The target was Golgi-associated plant pathogenesis-related protein 1.

Target sequence: MGKSVSKQFAEEVLKAHNDYRKKHGVPSLKLCKKLNQEAQQYSEALASTRILKHSSESSSGKCGENLAWASYDQTGKEVADRWYSEIKNYNFQNPGFSSGTGHFTAMVWKSTKKMGVGKATASDGSTFVVARYDPAGNVINPGHFEQNVLSLKK

Starting minibinder sequence: QSDDAYRIIFLTENKKGTIYANLLPYEDEPEEPEEIRVDLSEDGGDIVLTLRKRRGLAREVLERALERVRARGVSEALEEALERMLRSQ

All structures and effects on binding here were computational predictions, and none was measured.

## Mutant 1: I19M and L24P

Under I19M and L24P, predicted affinity fell far below that of the starting design, which remained the current lead. On binder strand 2, Ile19 had made backbone hydrogen bonds and packing contacts with target Ile140 and Asn141, while Leu24 lay against target Lys53 and His54. The mutant could not be placed reliably. Proline may have distorted the strand, but either edit could have been responsible.

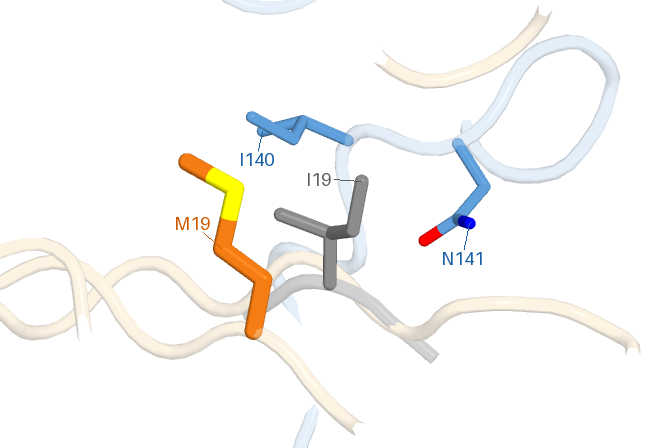
I19M beside target Ile140 and Asn141, with the old side chain gray, the new one orange and target residues blue. These views use one predicted model apiece and draw its polar contacts as dashes; some don't hold up in repeat predictions, and the text doesn't count them.

## Mutant 2: F10E and K53H

Consider F10E with K53H: predicted affinity rose, and this mutant became the current lead. On binder strand 1, Phe10 had only grazed target Ser59, whereas Glu10 hydrogen-bonded to it. A carboxylate suits a serine partner, which may explain the gain. Binder position 53, on strand 4, had no consistent contact in either design, though its effect was not isolated.

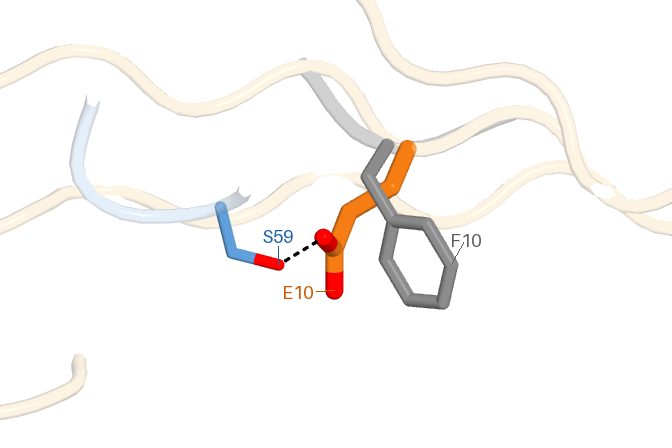
F10E beside target Ser59.

## Mutant 3: I19K and L57Q

I19K with L57Q was worth a look, because it severely impaired predicted binding. No reliable complex emerged. The binder's loop residue Leu57 had lacked steady target contact, so the likelier cause was placing a charge where binder Ile19 had met hydrophobic target Ile140.

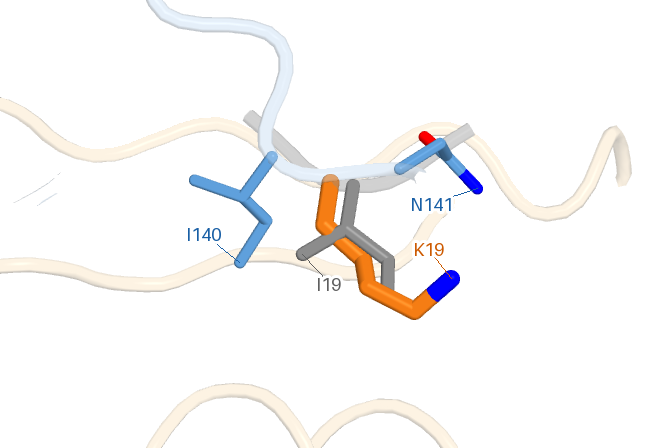
I19K near target Ile140 and Asn141.

## Mutant 4: I19K and L24M

With the current lead as the baseline, I19K plus L24M sharply lowered predicted affinity. The binding geometry was again uncertain. Two losses sharing binder Lys19 strengthened the case against it, although Met24 may also have fitted poorly beside target Lys53 and His54.

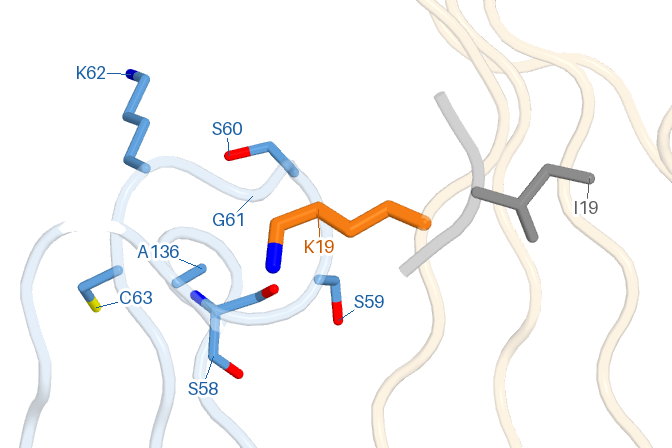
I19K overlaid on the earlier design's pose, with target Ser58 through Cys63 and Ala136.

## Mutant 5: L24V and A81L

L24V with A81L was predicted to strongly disfavor complex formation. Binder Val24 still touched target Lys53 and His54, and Leu81, on binder helix 2, still met target Ile140. These unchanged partners did not explain the loss.

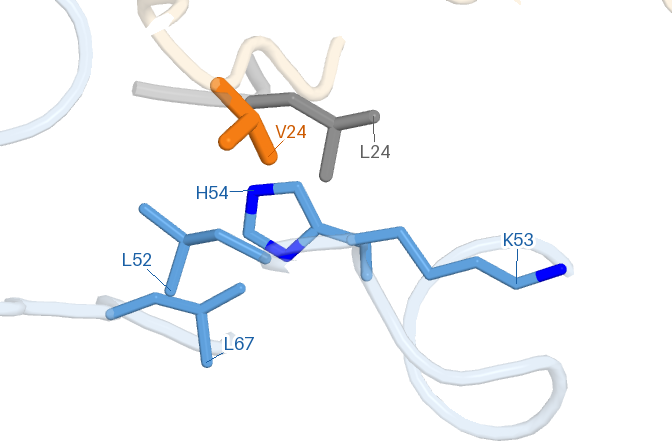
L24V among target Leu52, Lys53, His54 and Leu67.

## Mutant 6: Y20F

Under Y20F, predicted affinity hardly moved, and the current lead kept its tyrosine. Either ring on binder strand 2 covered target Ser60, Gly61, Ala136 and Val139, suggesting that the hydroxyl added little.

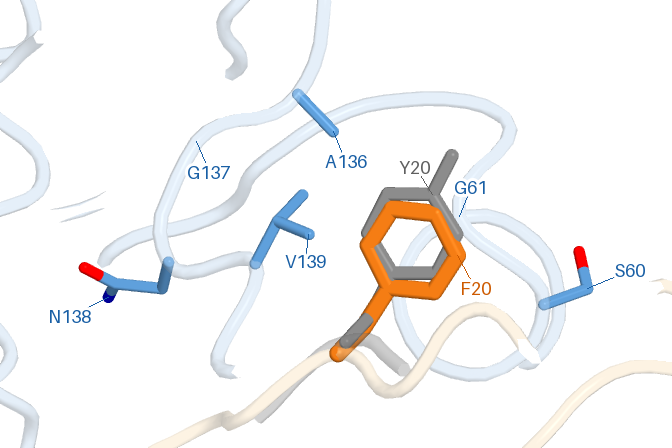
Y20F against target Ser60, Gly61, Ala136 and Val139.

## Mutant 7: A81M and R84F

Taken together, A81M and R84F left predicted affinity far below the current lead's. On binder helix 2, Met81 still reached target Ile140, but Phe84 gave up arginine's contact with target Pro142 and only brushed target Pro95. Both mutants enlarging binder Ala81 fared badly, hinting at limited room, though neither isolated that change.

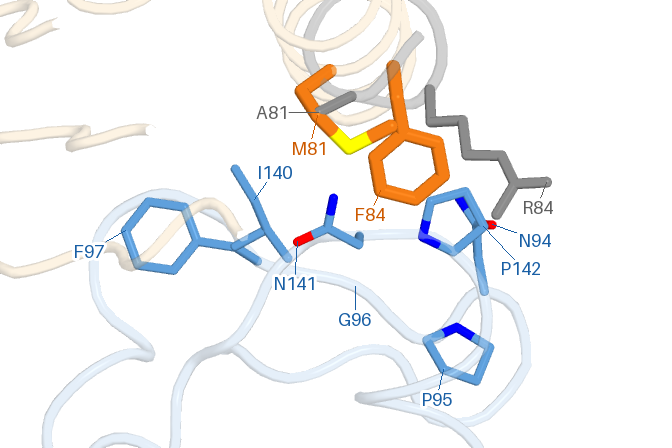
R84F and A81M near target Pro95, Phe97, Ile140 and Pro142.

## Mutant 8: N22W and P25Y

N22W with P25Y deserved a look, as it greatly weakened modelled binding. On binder strand 2, Asn22 had rested on target His54 and hydrogen-bonded to the target's Ser58 backbone, while Pro25 touched target Leu52 and Leu67. Two large rings may have overcrowded this stretch, but there was no dependable pose to check.

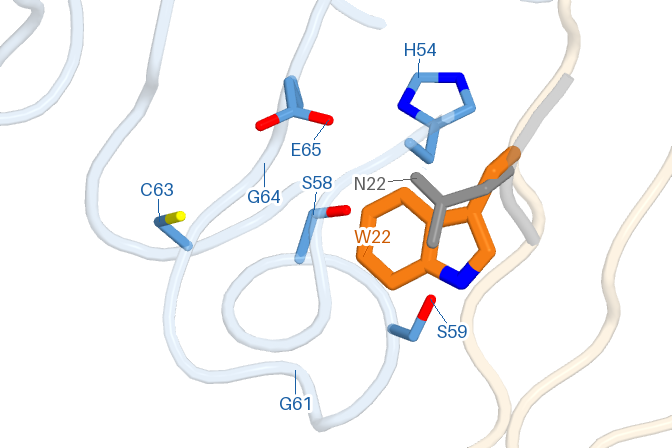
N22W near target His54, Ser58 and Glu65.

## Mutant 9: L23Y and D43R

Against the current lead, L23Y plus D43R greatly raised predicted affinity, and both edits were carried forward. Tyr23, on binder strand 2, kept the backbone hydrogen bond to target His54 and added packing against target Glu86, Gly100, Gly102 and His103. Arg43, on binder strand 3, merely skimmed target Ser59. The ring probably contributed most by filling space that leucine had left open, although the edits were not tested separately.

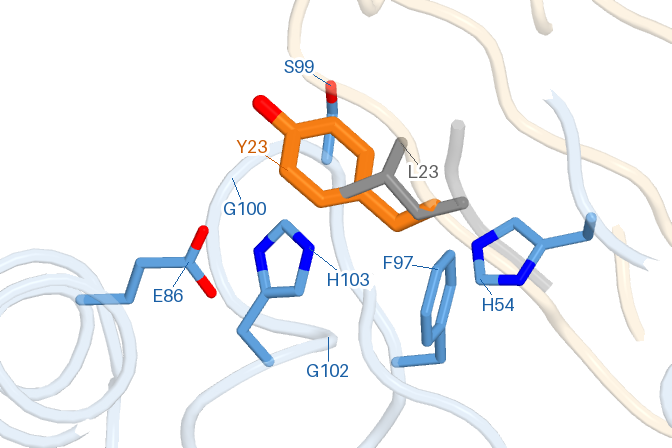
L23Y among target His54, Glu86, Gly100, Gly102 and His103.

## Mutant 10: A21L and Y23N

A21L with Y23N likely disfavored complex formation, according to the prediction. On binder strand 2, Leu21 kept alanine's contact with target Phe97 and added packing against target Asn138 and Ile140. Binder Asn23 gained a hydrogen bond to the target's Gly102 backbone but lost the ring's broad packing, which plausibly outweighed those additions.

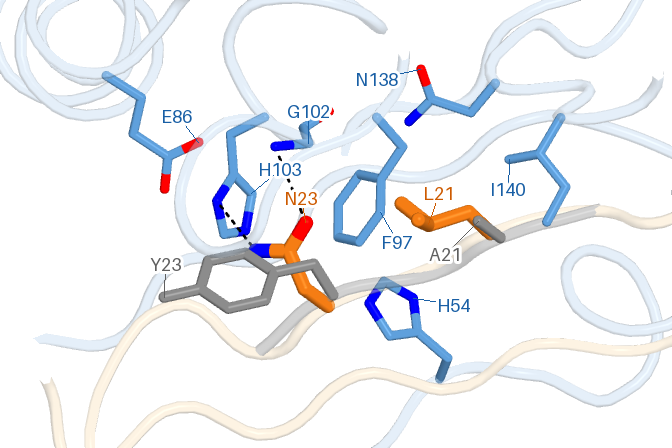
Y23N and A21L near target Phe97, Gly102, Asn138 and Ile140.

## Mutant 11: Y20Q

Under Y20Q, computed affinity moved downward. Binder Gln20 made only glancing contacts around target Gly61, Ala136 and Val139, where tyrosine had lain closely. The smaller, polar side chain probably covered this patch too sparsely.

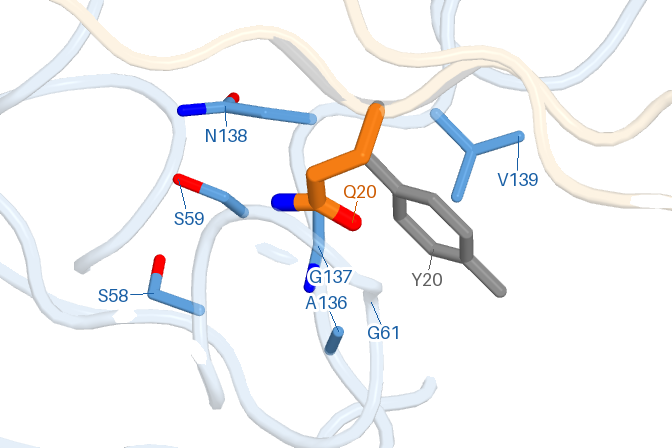
Y20Q beside target Ser58, Gly61, Ala136 and Val139.

## Mutant 12: Q89Y

Consider Q89Y: relative to the current lead, predicted affinity was lowered. At the binder's C-terminus, glutamine had brushed target Ser98, and tyrosine only brushed Ser98 and Ser99. Elsewhere, binder Leu24 lost target Leu52 and binder Ile19 gained packing against target Asn141, leaving no clear explanation.

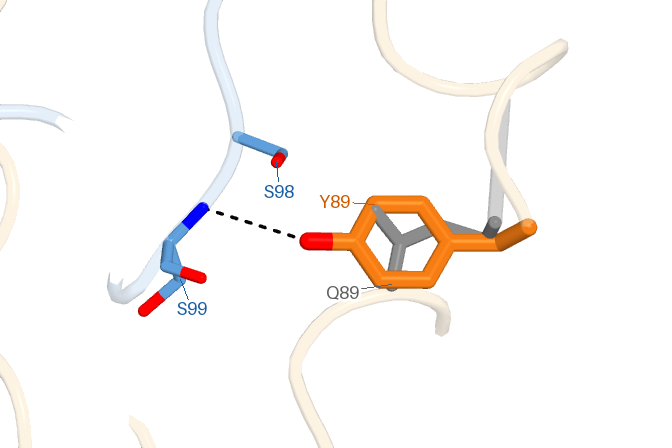
Q89Y near target Ser98 and Ser99.

## Mutant 13: Y20R

Y20R merited a look, because it left predicted binding about level. Binder Arg20 retained packing against target Gly61, Ala136 and Val139 and hydrogen-bonded to the target's Ser58 backbone. Its long chain and flat tip may have replaced the ring's surface better than glutamine could. The current lead kept Tyr20.

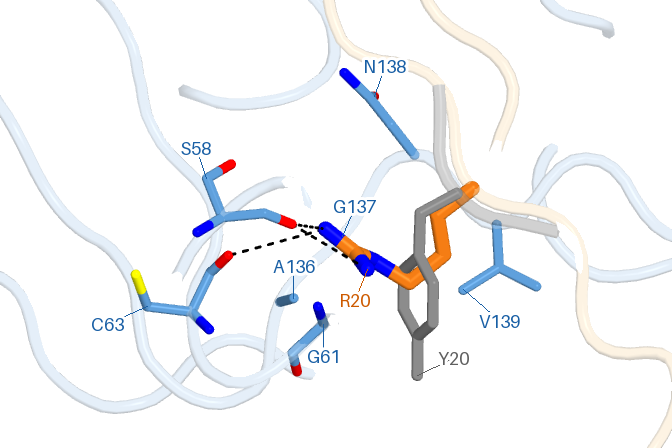
Y20R beside target Ser58, Gly61, Ala136 and Val139.

## Mutant 14: A21Y

With the current lead as the baseline, A21Y kept predicted affinity roughly unchanged and was not retained. Binder Tyr21 preserved alanine's contacts with target Phe97 and Asn138, reached target Gly102 and Ile140, and hydrogen-bonded to the target's backbone at Ser98 and Gly102. The extra contacts brought no evident benefit.

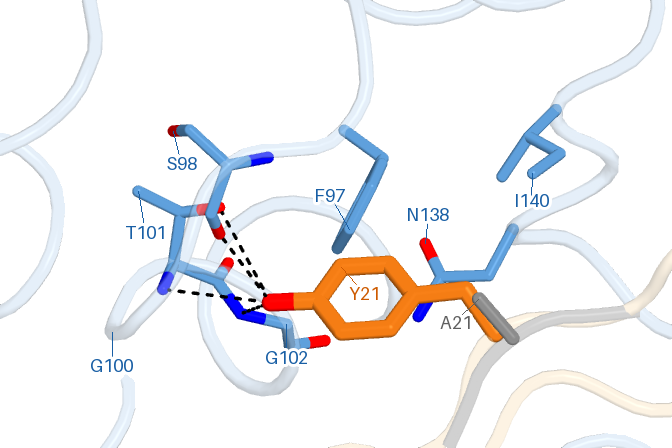
A21Y among target Phe97, Ser98, Gly102, Asn138 and Ile140.

## Mutant 15: I19F

I19F was predicted to disfavor complex formation by a wide margin. Binder Phe19 kept isoleucine's contacts with target Ile140 and Asn141. However, binder Thr18 and Ala81 lost their packing against target Val139 and Ile140, respectively, and binder Arg84 lost a salt bridge to target Glu146. Alongside the methionine and lysine mutants, this suggested that the site favored isoleucine's compact, branched shape.

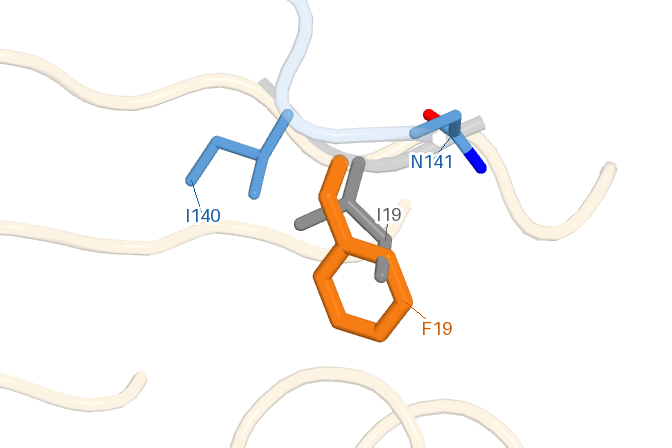
I19F beside target Ile140 and Asn141.

## Mutant 16: P25N

Under P25N, predicted affinity moved upward, giving a new current lead. Binder Pro25 had leaned on target His103, whereas Asn25 only grazed it and target Leu52. Meanwhile, binder Tyr26 gained a hydrogen bond to the target's Leu52 backbone, and binder Arg7 reached target Gly100. Removing proline's constraint may have let the strand's end settle more favorably.

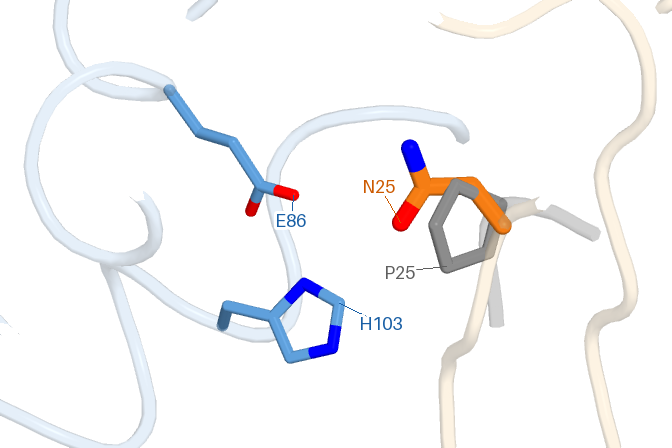
P25N near target Glu86 and His103.

## Mutant 17: I9L and L11K

Take I9L with L11K: predicted affinity dropped far below the current lead's, and no trustworthy pose remained. On binder strand 1, Ile9 had contacted target Phe97 and Ser99, and Leu11 had met target Ile140. Burying lysine's charge there was a plausible cause, though I9L could have contributed.

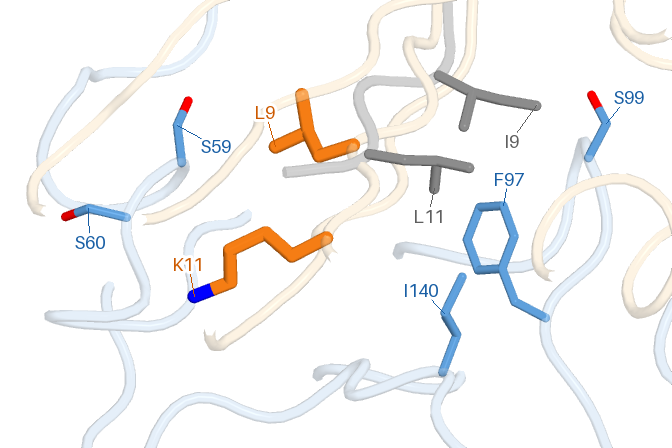
I9L and L11K overlaid on the earlier design's pose, with target Phe97, Ser99 and Ile140.

## Mutant 18: R84M

R84M was worth examining, because it barely shifted predicted binding. Binder Met84 lost arginine's hydrogen bond to the target's Ile140 backbone but stayed against target Pro142, the contact that phenylalanine had lost. Packing therefore seemed more important than charge. The current lead kept Arg84.

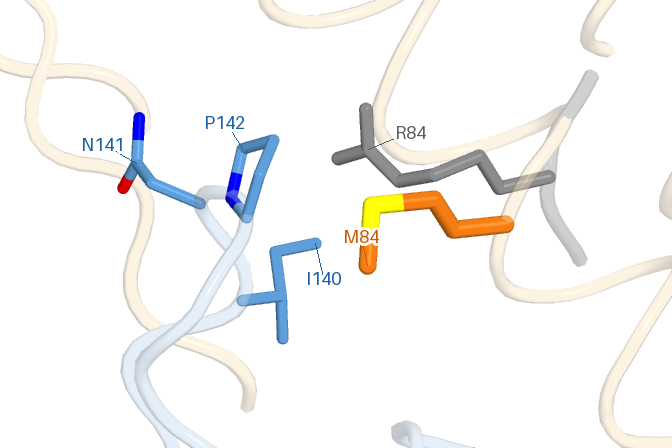
R84M beside target Ile140, Asn141 and Pro142.

## What the predictions favored

The best design carried F10E, L23Y, P25N, D43R and K53H. Its predicted binding ranked far above the start's, with a confidently modelled interface in which binder His53 also hydrogen-bonded to target Ser99.

Final sequence: QSDDAYRIIELTENKKGTIYANYLNYEDEPEEPEEIRVDLSERGGDIVLTLRHRRGLAREVLERALERVRARGVSEALEEALERMLRSQ

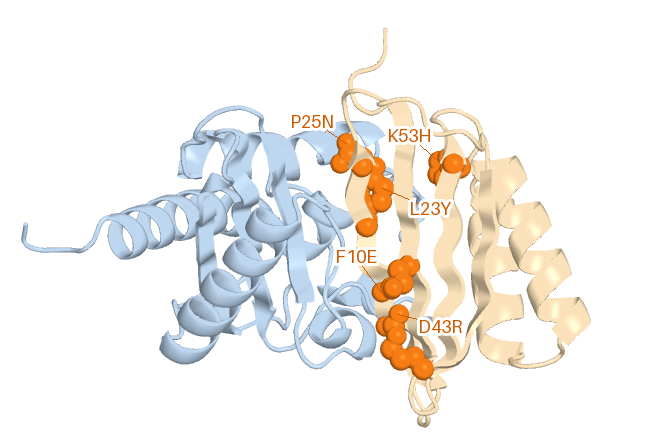
The final complex, with the target pale blue, the binder pale orange and side chains differing from the start as orange spheres.

The predictions favored an interface built on binder strand 2, with positions 19 and 21 pairing backbone to backbone with target Ile140 and Asn138. Along that strand, the preferred designs had isoleucine at 19, an aromatic ring or arginine at 20, tyrosine at 23 and asparagine rather than proline at 25. Position 21 accepted alanine or tyrosine.

Around the strand, binder Ile9, Leu11, Ala81 and Met85 provided nonpolar cover for target Phe97 and Ile140. Binder Glu10 offered target Ser59 a polar partner, and a long, flexible side chain at binder position 84 suited target Pro142.

Single edits argued against phenylalanine at binder position 19, glutamine at 20 and tyrosine at 89. Paired edits gave less certain warnings against lysine at 11 or 19, extra bulk at 22 or 81, and replacing Leu24.